Side-chain swaps in a minibinder against an HPF/RaiA family protein

The binder covered a surface formed by two helices and the adjoining loops of its target, an HPF/RaiA family ribosome-associated protein from a Pseudobdellovibrionaceae bacterium. This surface combined hydrophobic side chains with charged groups and accessible backbone.

Target sequence: MVKVIFKNLEKSEMVSEIVQEKVSHVLAKFPELEGANATVSVEMENSPIHAGKDDFRVKLVVTNRRFKPLVLQKEGPNLYQAAAILSDRLFEVLHRSLEKKRDQRRHSQRRWQTVLPQVG

Starting binder, 73 residues: SNEAQKEFMKRFAEEARANPLLREDFVLAALDYPPKEVLEKARSLVREVLEEAGEEKLKEKALKRIDEALRQQ

Co-folded model of the target and the binder:
Amino acid sequence: MVKVIFKNLEKSEMVSEIVQEKVSHVLAKFPELEGANATVSVEMENSPIHAGKDDFRVKLVVTNRRFKPLVLQKEGPNLYQAAAILSDRLFEVLHRSLEKKRDQRRHSQRRWQTVLPQVG
Amino acid sequence: SNEAQKEFMKRFAEEARANPLLREDFVLAALDYPPKEVLEKARSLVREVLEEAGEEKLKEKALKRIDEALRQQ
């Protein structure tokens, strides 16, 4: 479930759908996060009068019963790019974290296999 | 589906008409729809919205990028 909150911006259905789609798409690639909840806050760092500046911010908090909360924050010149940057970073962080866990299990299991007898 | 993606773009066009802060977002969303049929519809919506808004520089950039994407299909 991805929830979107607008802090100092008018609520936008289209921005909510974009953010929800990008974040949920990434989360779906990691079955280990089954049942995770994600909250994204969307805001402008400056007044809305400064539209078109590089001051849009998205902050993500992902919670799951099995893992410590993951917190990410990214900025961009518009909400679309900020959300895209956030989703790319989310994928990178999750991929690295989960591949590290998988490698640790494979390394432990293969410790006995690295001492193979030489056969002729 | 193509029809759902076209409806998404139509809804976004209405928001972009009403909210100048979302016009660049609207353009970038249009570039994320790789099916040719959807991208062609998005092109017409982008042109219409940005012409009505007087966003000539953004329109020129957006249509150039959309046309390039269409050629690569």

Binder helix 1 laid F8 and F12 against target M14 and I18, with R11 and E15 making polar contacts alongside. Binder helix 2 and the following loop covered target N78 through Q81. All structures were computed, and each outcome came from comparing predicted interfaces, with nothing measured. Each step was made on the parent, meaning the best design up to that point.

1. D25S changed a helix 2 aspartate that lay against target N78, L79 and Y80 and hydrogen-bonded to the L79 backbone. Predicted affinity increased greatly, and the variant became the parent. The serine bonded to the backbone of target L79 and Y80, and binder L21 gained contact with target F56. A small, neutral hydroxyl probably fitted this close approach to the backbone better than a carboxylate, which is costly to bury.

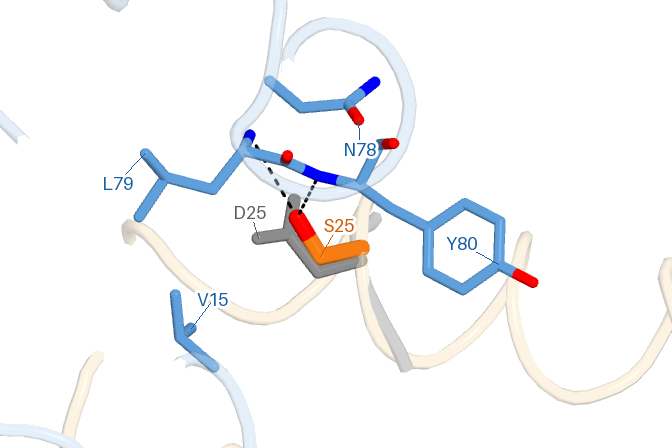
D25S is shown with the old side chain in gray, the new one in orange, and target V15, N78, L79 and Y80 in blue. Dashes in these pictures mark polar contacts in a single prediction; the text follows the consensus of the predictions, so the two can differ.

2. F8Y and E24R together replaced a helix 1 phenylalanine resting on target M14 and I18 and a helix 2 glutamate touching target N78. The variant was a far poorer predicted binder and was dropped. It could not be placed reliably on the target, so its contacts were unknown, and the step did not separate the two swaps.

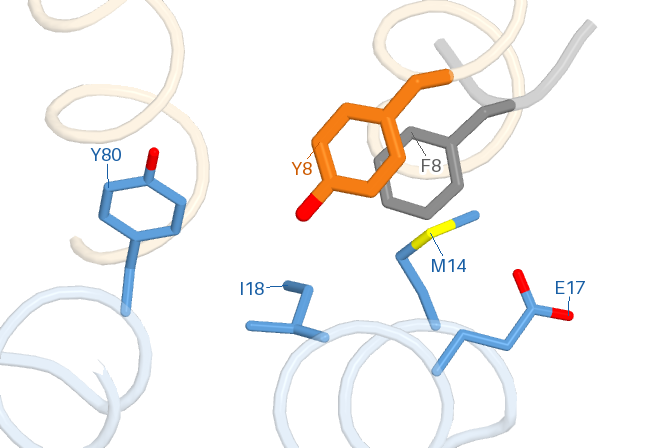
F8Y is shown near target M14, E17, I18 and Y80.

3. L22T altered a helix 2 leucine that only grazed target S12, V15 and L79. The swap was predicted to weaken binding and was not kept. Threonine retained just a faint contact with target S12, suggesting that even the leucine's loose cover of the hydrophobic V15 and L79 had been useful.

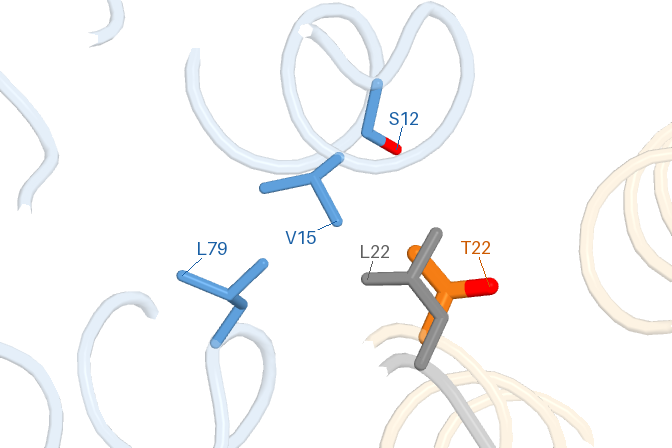
L22T appears beside target S12, V15 and L79.

4. F8Y was paired with E24D, again changing the ring on target M14 and I18 and the glutamate beside target N78. The pair was far inferior by the score, so the parent stayed. No dependable binding arrangement emerged. Because aspartate preserved the negative charge, charge reversal at binder position 24 could not explain both this result and step 2.

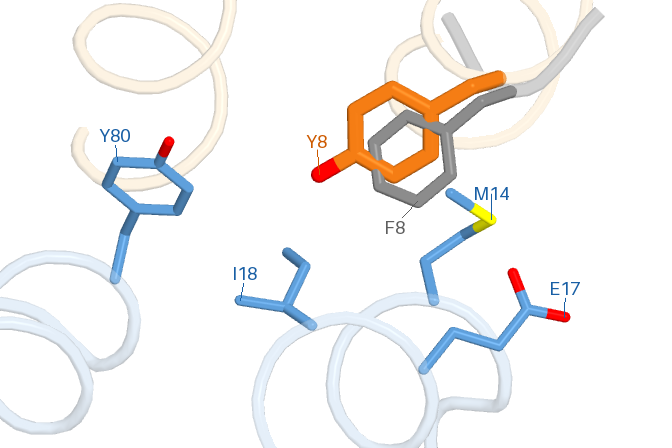
F8Y is drawn with target M14, E17, I18 and Y80.

5. A29L enlarged a helix 2 alanine that sat against target Y80. Predicted affinity decreased sharply, and alanine was retained. The leucine still touched Y80, but binder D32 lost its salt bridge to target K22. The added bulk may have kept this end of the helix from settling close to the target.

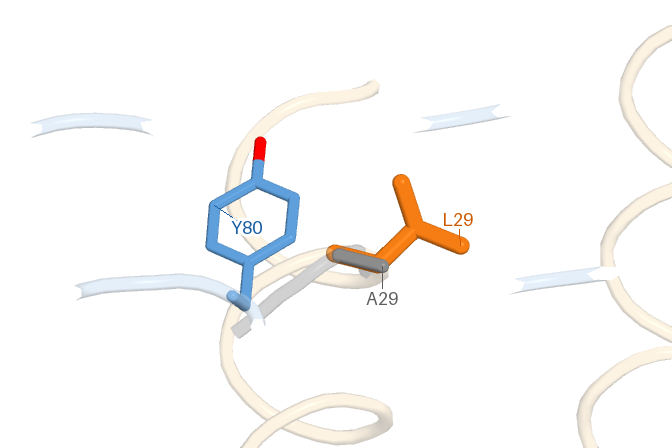
A29L is shown with target Y80.

6. F8M put a flexible side chain in place of the helix 1 ring that contacted target M14 and I18. This design was predicted to bind more weakly and was set aside. Methionine reached M14 but no longer I18, so the broad phenyl ring appeared better shaped to span this hydrophobic patch.

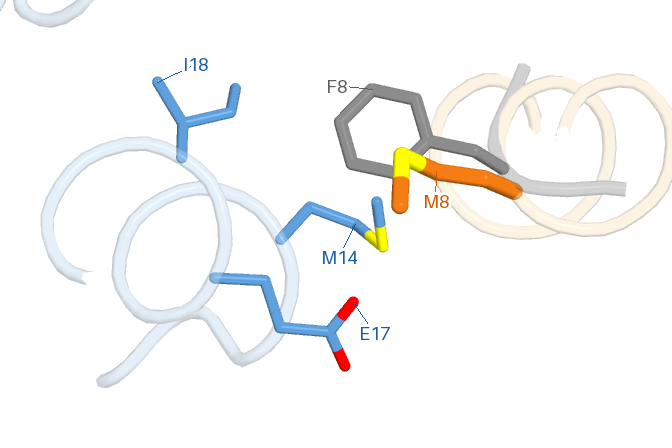
F8M appears alongside target M14, E17 and I18.

7. E15K reversed the charge of a helix 1 glutamate that touched target S12 and M14 and hydrogen-bonded to S12 and the backbone of E13 and M14, while lying near the negative charge of E13. The swap was predicted to weaken binding greatly and was discarded. The binder's placement became uncertain. Lysine cannot accept hydrogen bonds as a carboxylate does, and that loss probably outweighed any relief of repulsion.

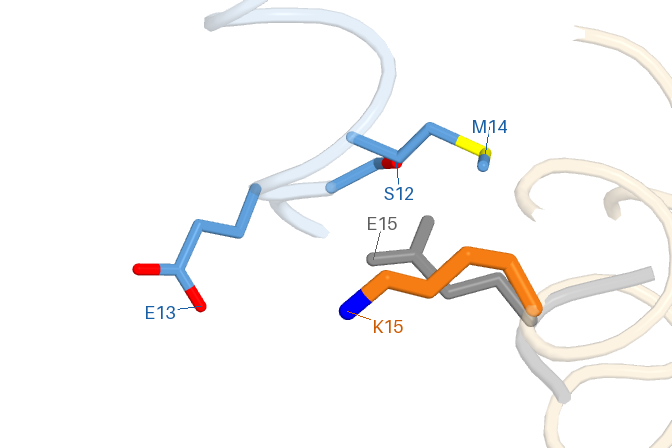
E15K is shown near target S12, E13 and M14.

8. E15Y and L28Y replaced that same glutamate, bonded to target S12 and the adjacent backbone, and a helix 2 leucine lying on target Y80 and Q81. The result was a much poorer predicted binder, leaving the parent unchanged. No trustworthy complex was obtained. Loss of the carboxylate would fit step 7, although an effect of L28Y could not be excluded.

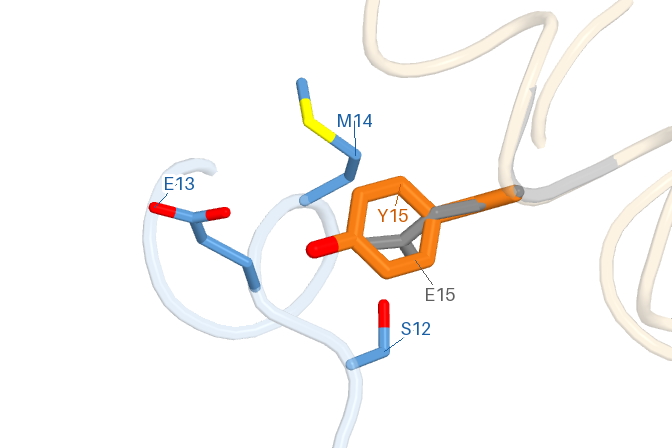
E15Y is overlaid on the parent's pose, with target S12, E13 and M14.

9. R11Y and D32Y removed two charges from the binder. R11 in helix 1 had touched target M14 and formed a salt bridge with E17, while D32, in the loop after helix 2, had paired with target K22 and hydrogen-bonded to Y80. Predicted affinity decreased steeply, and neither swap was kept. The variant had no well-defined position on the target. Lost charge pairing was a plausible cause, but the share of each swap was unknown.

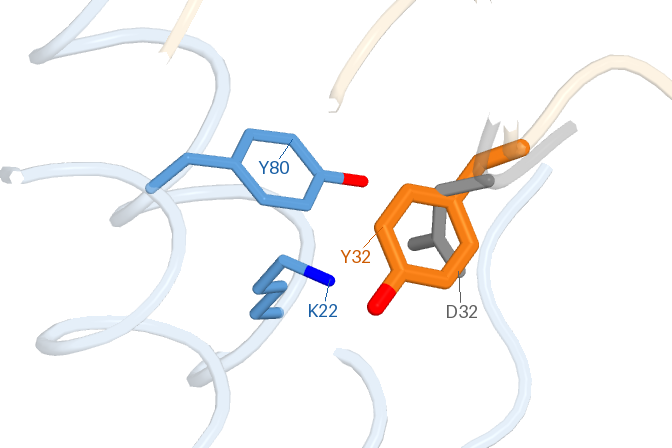
D32Y is laid onto the parent's pose beside target K22 and Y80.

10. F8Y alone added a hydroxyl to the ring lying on target M14 and I18. The variant was predicted to bind far more weakly and was rejected. Again no reliable complex emerged, so this swap was sufficient to account for steps 2 and 4, leaving the effects of E24R and E24D unresolved. Taken with F8M, the result suggested a site suited to a wholly nonpolar ring, with little room or no partner for a hydroxyl.

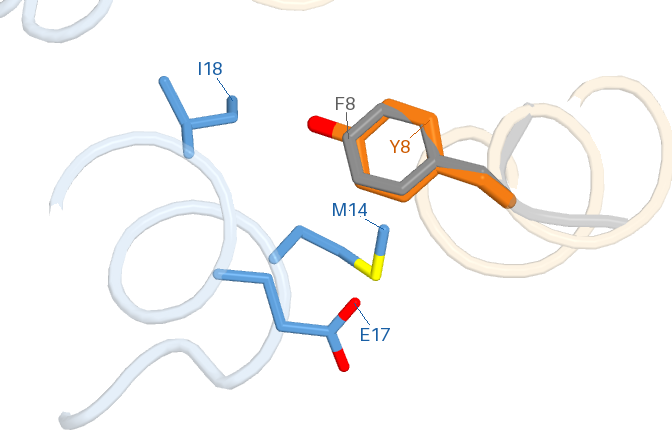
F8Y is superimposed on the parent's pose near target M14, E17 and I18.

11. S25H exchanged the helix 2 serine that touched target Y80 and bonded to the backbone of L79 and Y80. By the score the variant was far inferior, and serine stayed. Its contacts could not be assigned with confidence. An imidazole ring was probably too large for the gap, consistent with serine also having outperformed the larger aspartate.

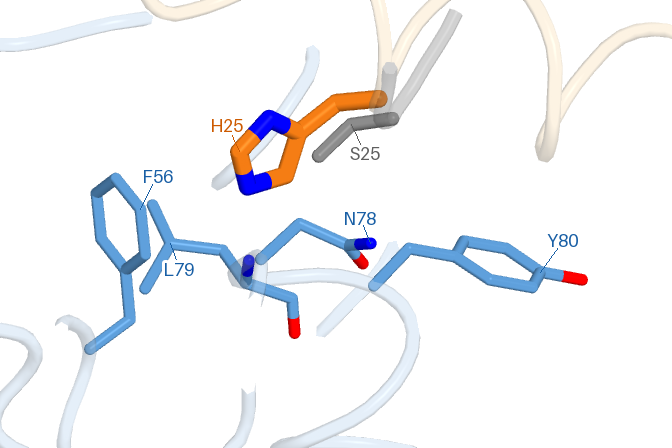
S25H is drawn among target F56, N78, L79 and Y80.

12. N19M changed an asparagine in the loop between binder helices 1 and 2 that had no consistent contact with the target. Predicted affinity increased, and this design became the parent. The methionine lay against target E10, although binder L21 lost contact with target M44. The longer side chain may have extended the interface by reaching the nonpolar stem of that glutamate.

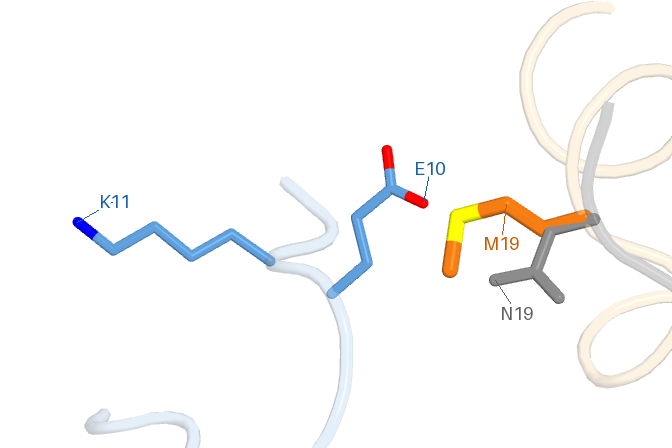
N19M appears next to target E10 and K11.

13. L21Y and L28S replaced two helix 2 leucines, the first touching target F56 and the second target Y80 and Q81. The variant was predicted to bind more tightly, and both swaps were carried forward. Y21 contacted target L9, F56 and L79 and hydrogen-bonded to the E10 backbone, while S28 bonded to target N78 and Q81 and still touched Y80. Binder L22 settled against target S12, and binder S25 shifted its packing from target Y80 to N78. Fuller hydrophobic contact and new hydrogen bonds could each have helped, but neither swap was tested alone.

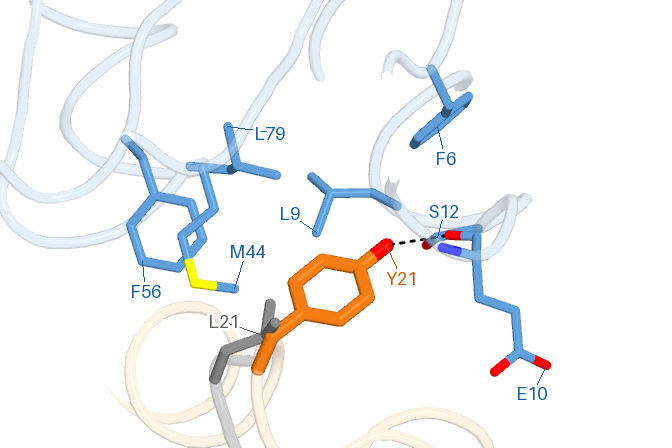
L21Y is shown with target F6, L9, E10, S12, M44, F56 and L79.

14. S28F and A29V enlarged neighboring helix 2 residues that both touched target Y80, the serine also bonding to target N78 and Q81. The design was a poorer predicted binder and was not adopted. F28 rested on target Y80 and Q81 without those hydrogen bonds, V29 stayed on Y80, and binder S25 no longer leaned on target N78. Lost polar contacts, crowding near Y80, or both may have been responsible.

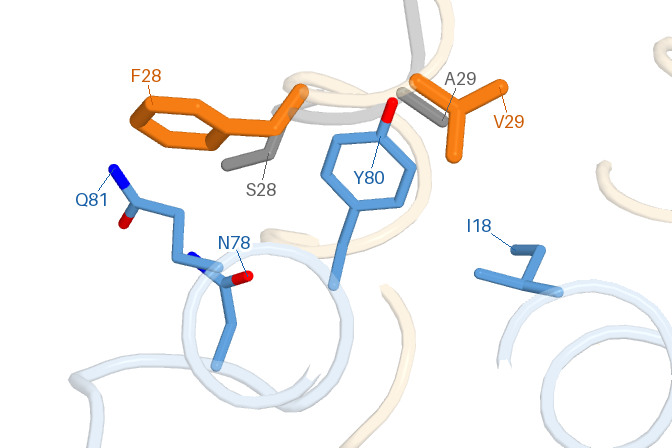
S28F and A29V are drawn near target I18, N78, Y80 and Q81.

15. R11M replaced the helix 1 arginine, which in this parent formed salt bridges with target E13 and E17 and lay along M14. A large decrease in predicted affinity followed, and arginine was retained. Methionine preserved the M14 contact but not the salt bridges. Binder M19 also lost a contact with target S12, and binder E15 no longer lay near the charge of target E13. The positive charge, more than the nonpolar stem, therefore seemed to be what suited this acidic patch.

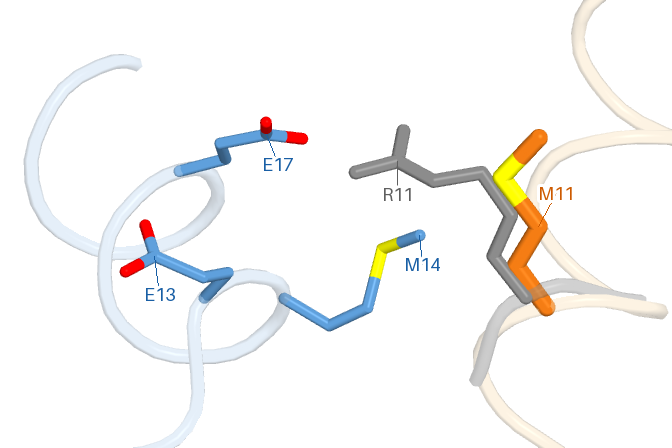
R11M appears with target E13, M14 and E17.

16. F12V shrank a helix 1 residue lying on target M14 and I18, while A29M lengthened the helix 2 alanine against target Y80. Together they were predicted to weaken binding greatly, and the parent stood. The binder shifted, with V12 touching target M14 and Y80 but not I18, and with M29 and S25 against Y80. Binder R11 lost its salt bridge to target E13, and binder L22 left target S12. A smaller residue on one helix and a larger one on the other may have tilted the binder, although their effects were not separated.

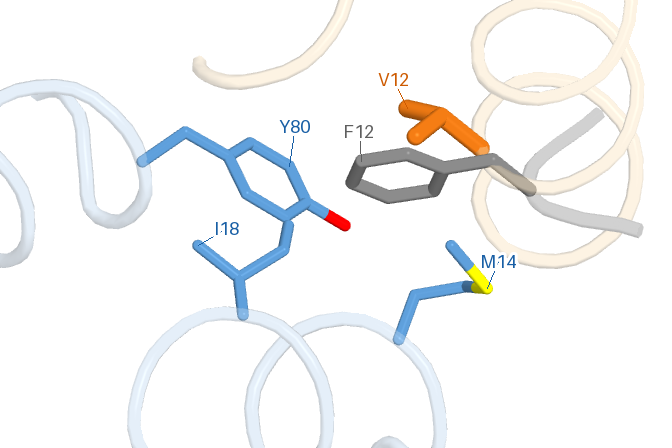
F12V is shown beside target M14, I18 and Y80.

17. M19N and S25D restored two starting residues, removing the loop methionine on target E10 and S12 and the helix 2 serine that touched target N78 and bonded to the L79 backbone. The variant was far inferior by the score and was discarded. No convincing bound arrangement was found. The result agreed with steps 1 and 12 and suggested that binder Y21 and S28 could not compensate for the combined reversal.

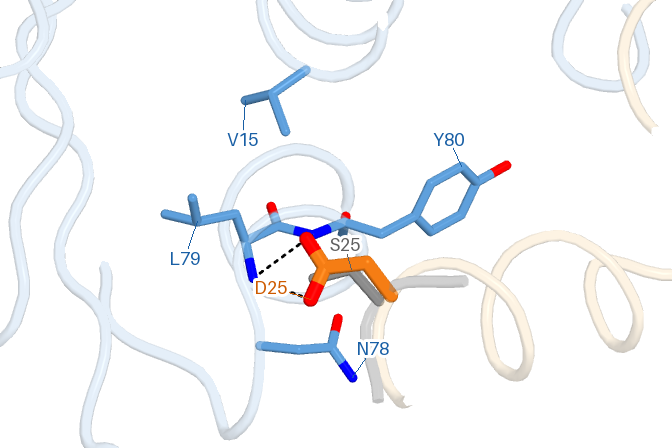
S25D is drawn with target V15, N78, L79 and Y80.

The best design was that of step 13, which carried N19M, L21Y, D25S and L28S and was a far better predicted binder than the start. Its interface was modelled with confidence.

Final binder: SNEAQKEFMKRFAEEARAMPYLRESFVSAALDYPPKEVLEKARSLVREVLEEAGEEKLKEKALKRIDEALRQQ

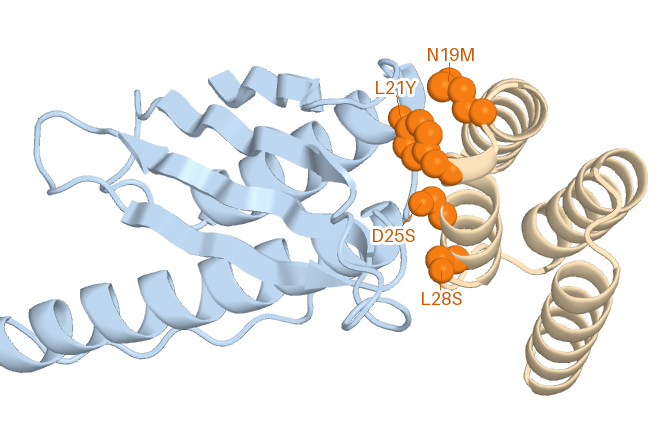
The final complex is shown with the target in pale blue, the binder in pale orange, and side chains that differ from the start as orange spheres.

On binder helix 1, the predictions favored phenylalanine at position 8 over target M14 and I18, with F12 sharing that patch, although F12 was changed only in combination. They also favored arginine at 11, facing target E13 and E17, and glutamate at 15, bonding to target S12 and the neighboring backbone. In the binder loop, methionine at 19 was preferred to asparagine.

On binder helix 2, the predictions favored leucine over threonine at 22 and small residues against target N78 through Q81, namely serine at 25 and alanine at 29. Tyrosine at 21, reaching target L9, F56 and L79, was favored jointly with a hydrogen-bonding serine at 28. Binder D32 kept its hydrogen bond to target Y80 but was never tested alone. The changes to avoid, by these predictions, were tyrosine or methionine at binder position 8, loss of the positive charge at 11 or the carboxylate at 15, and added bulk at 25 or 29.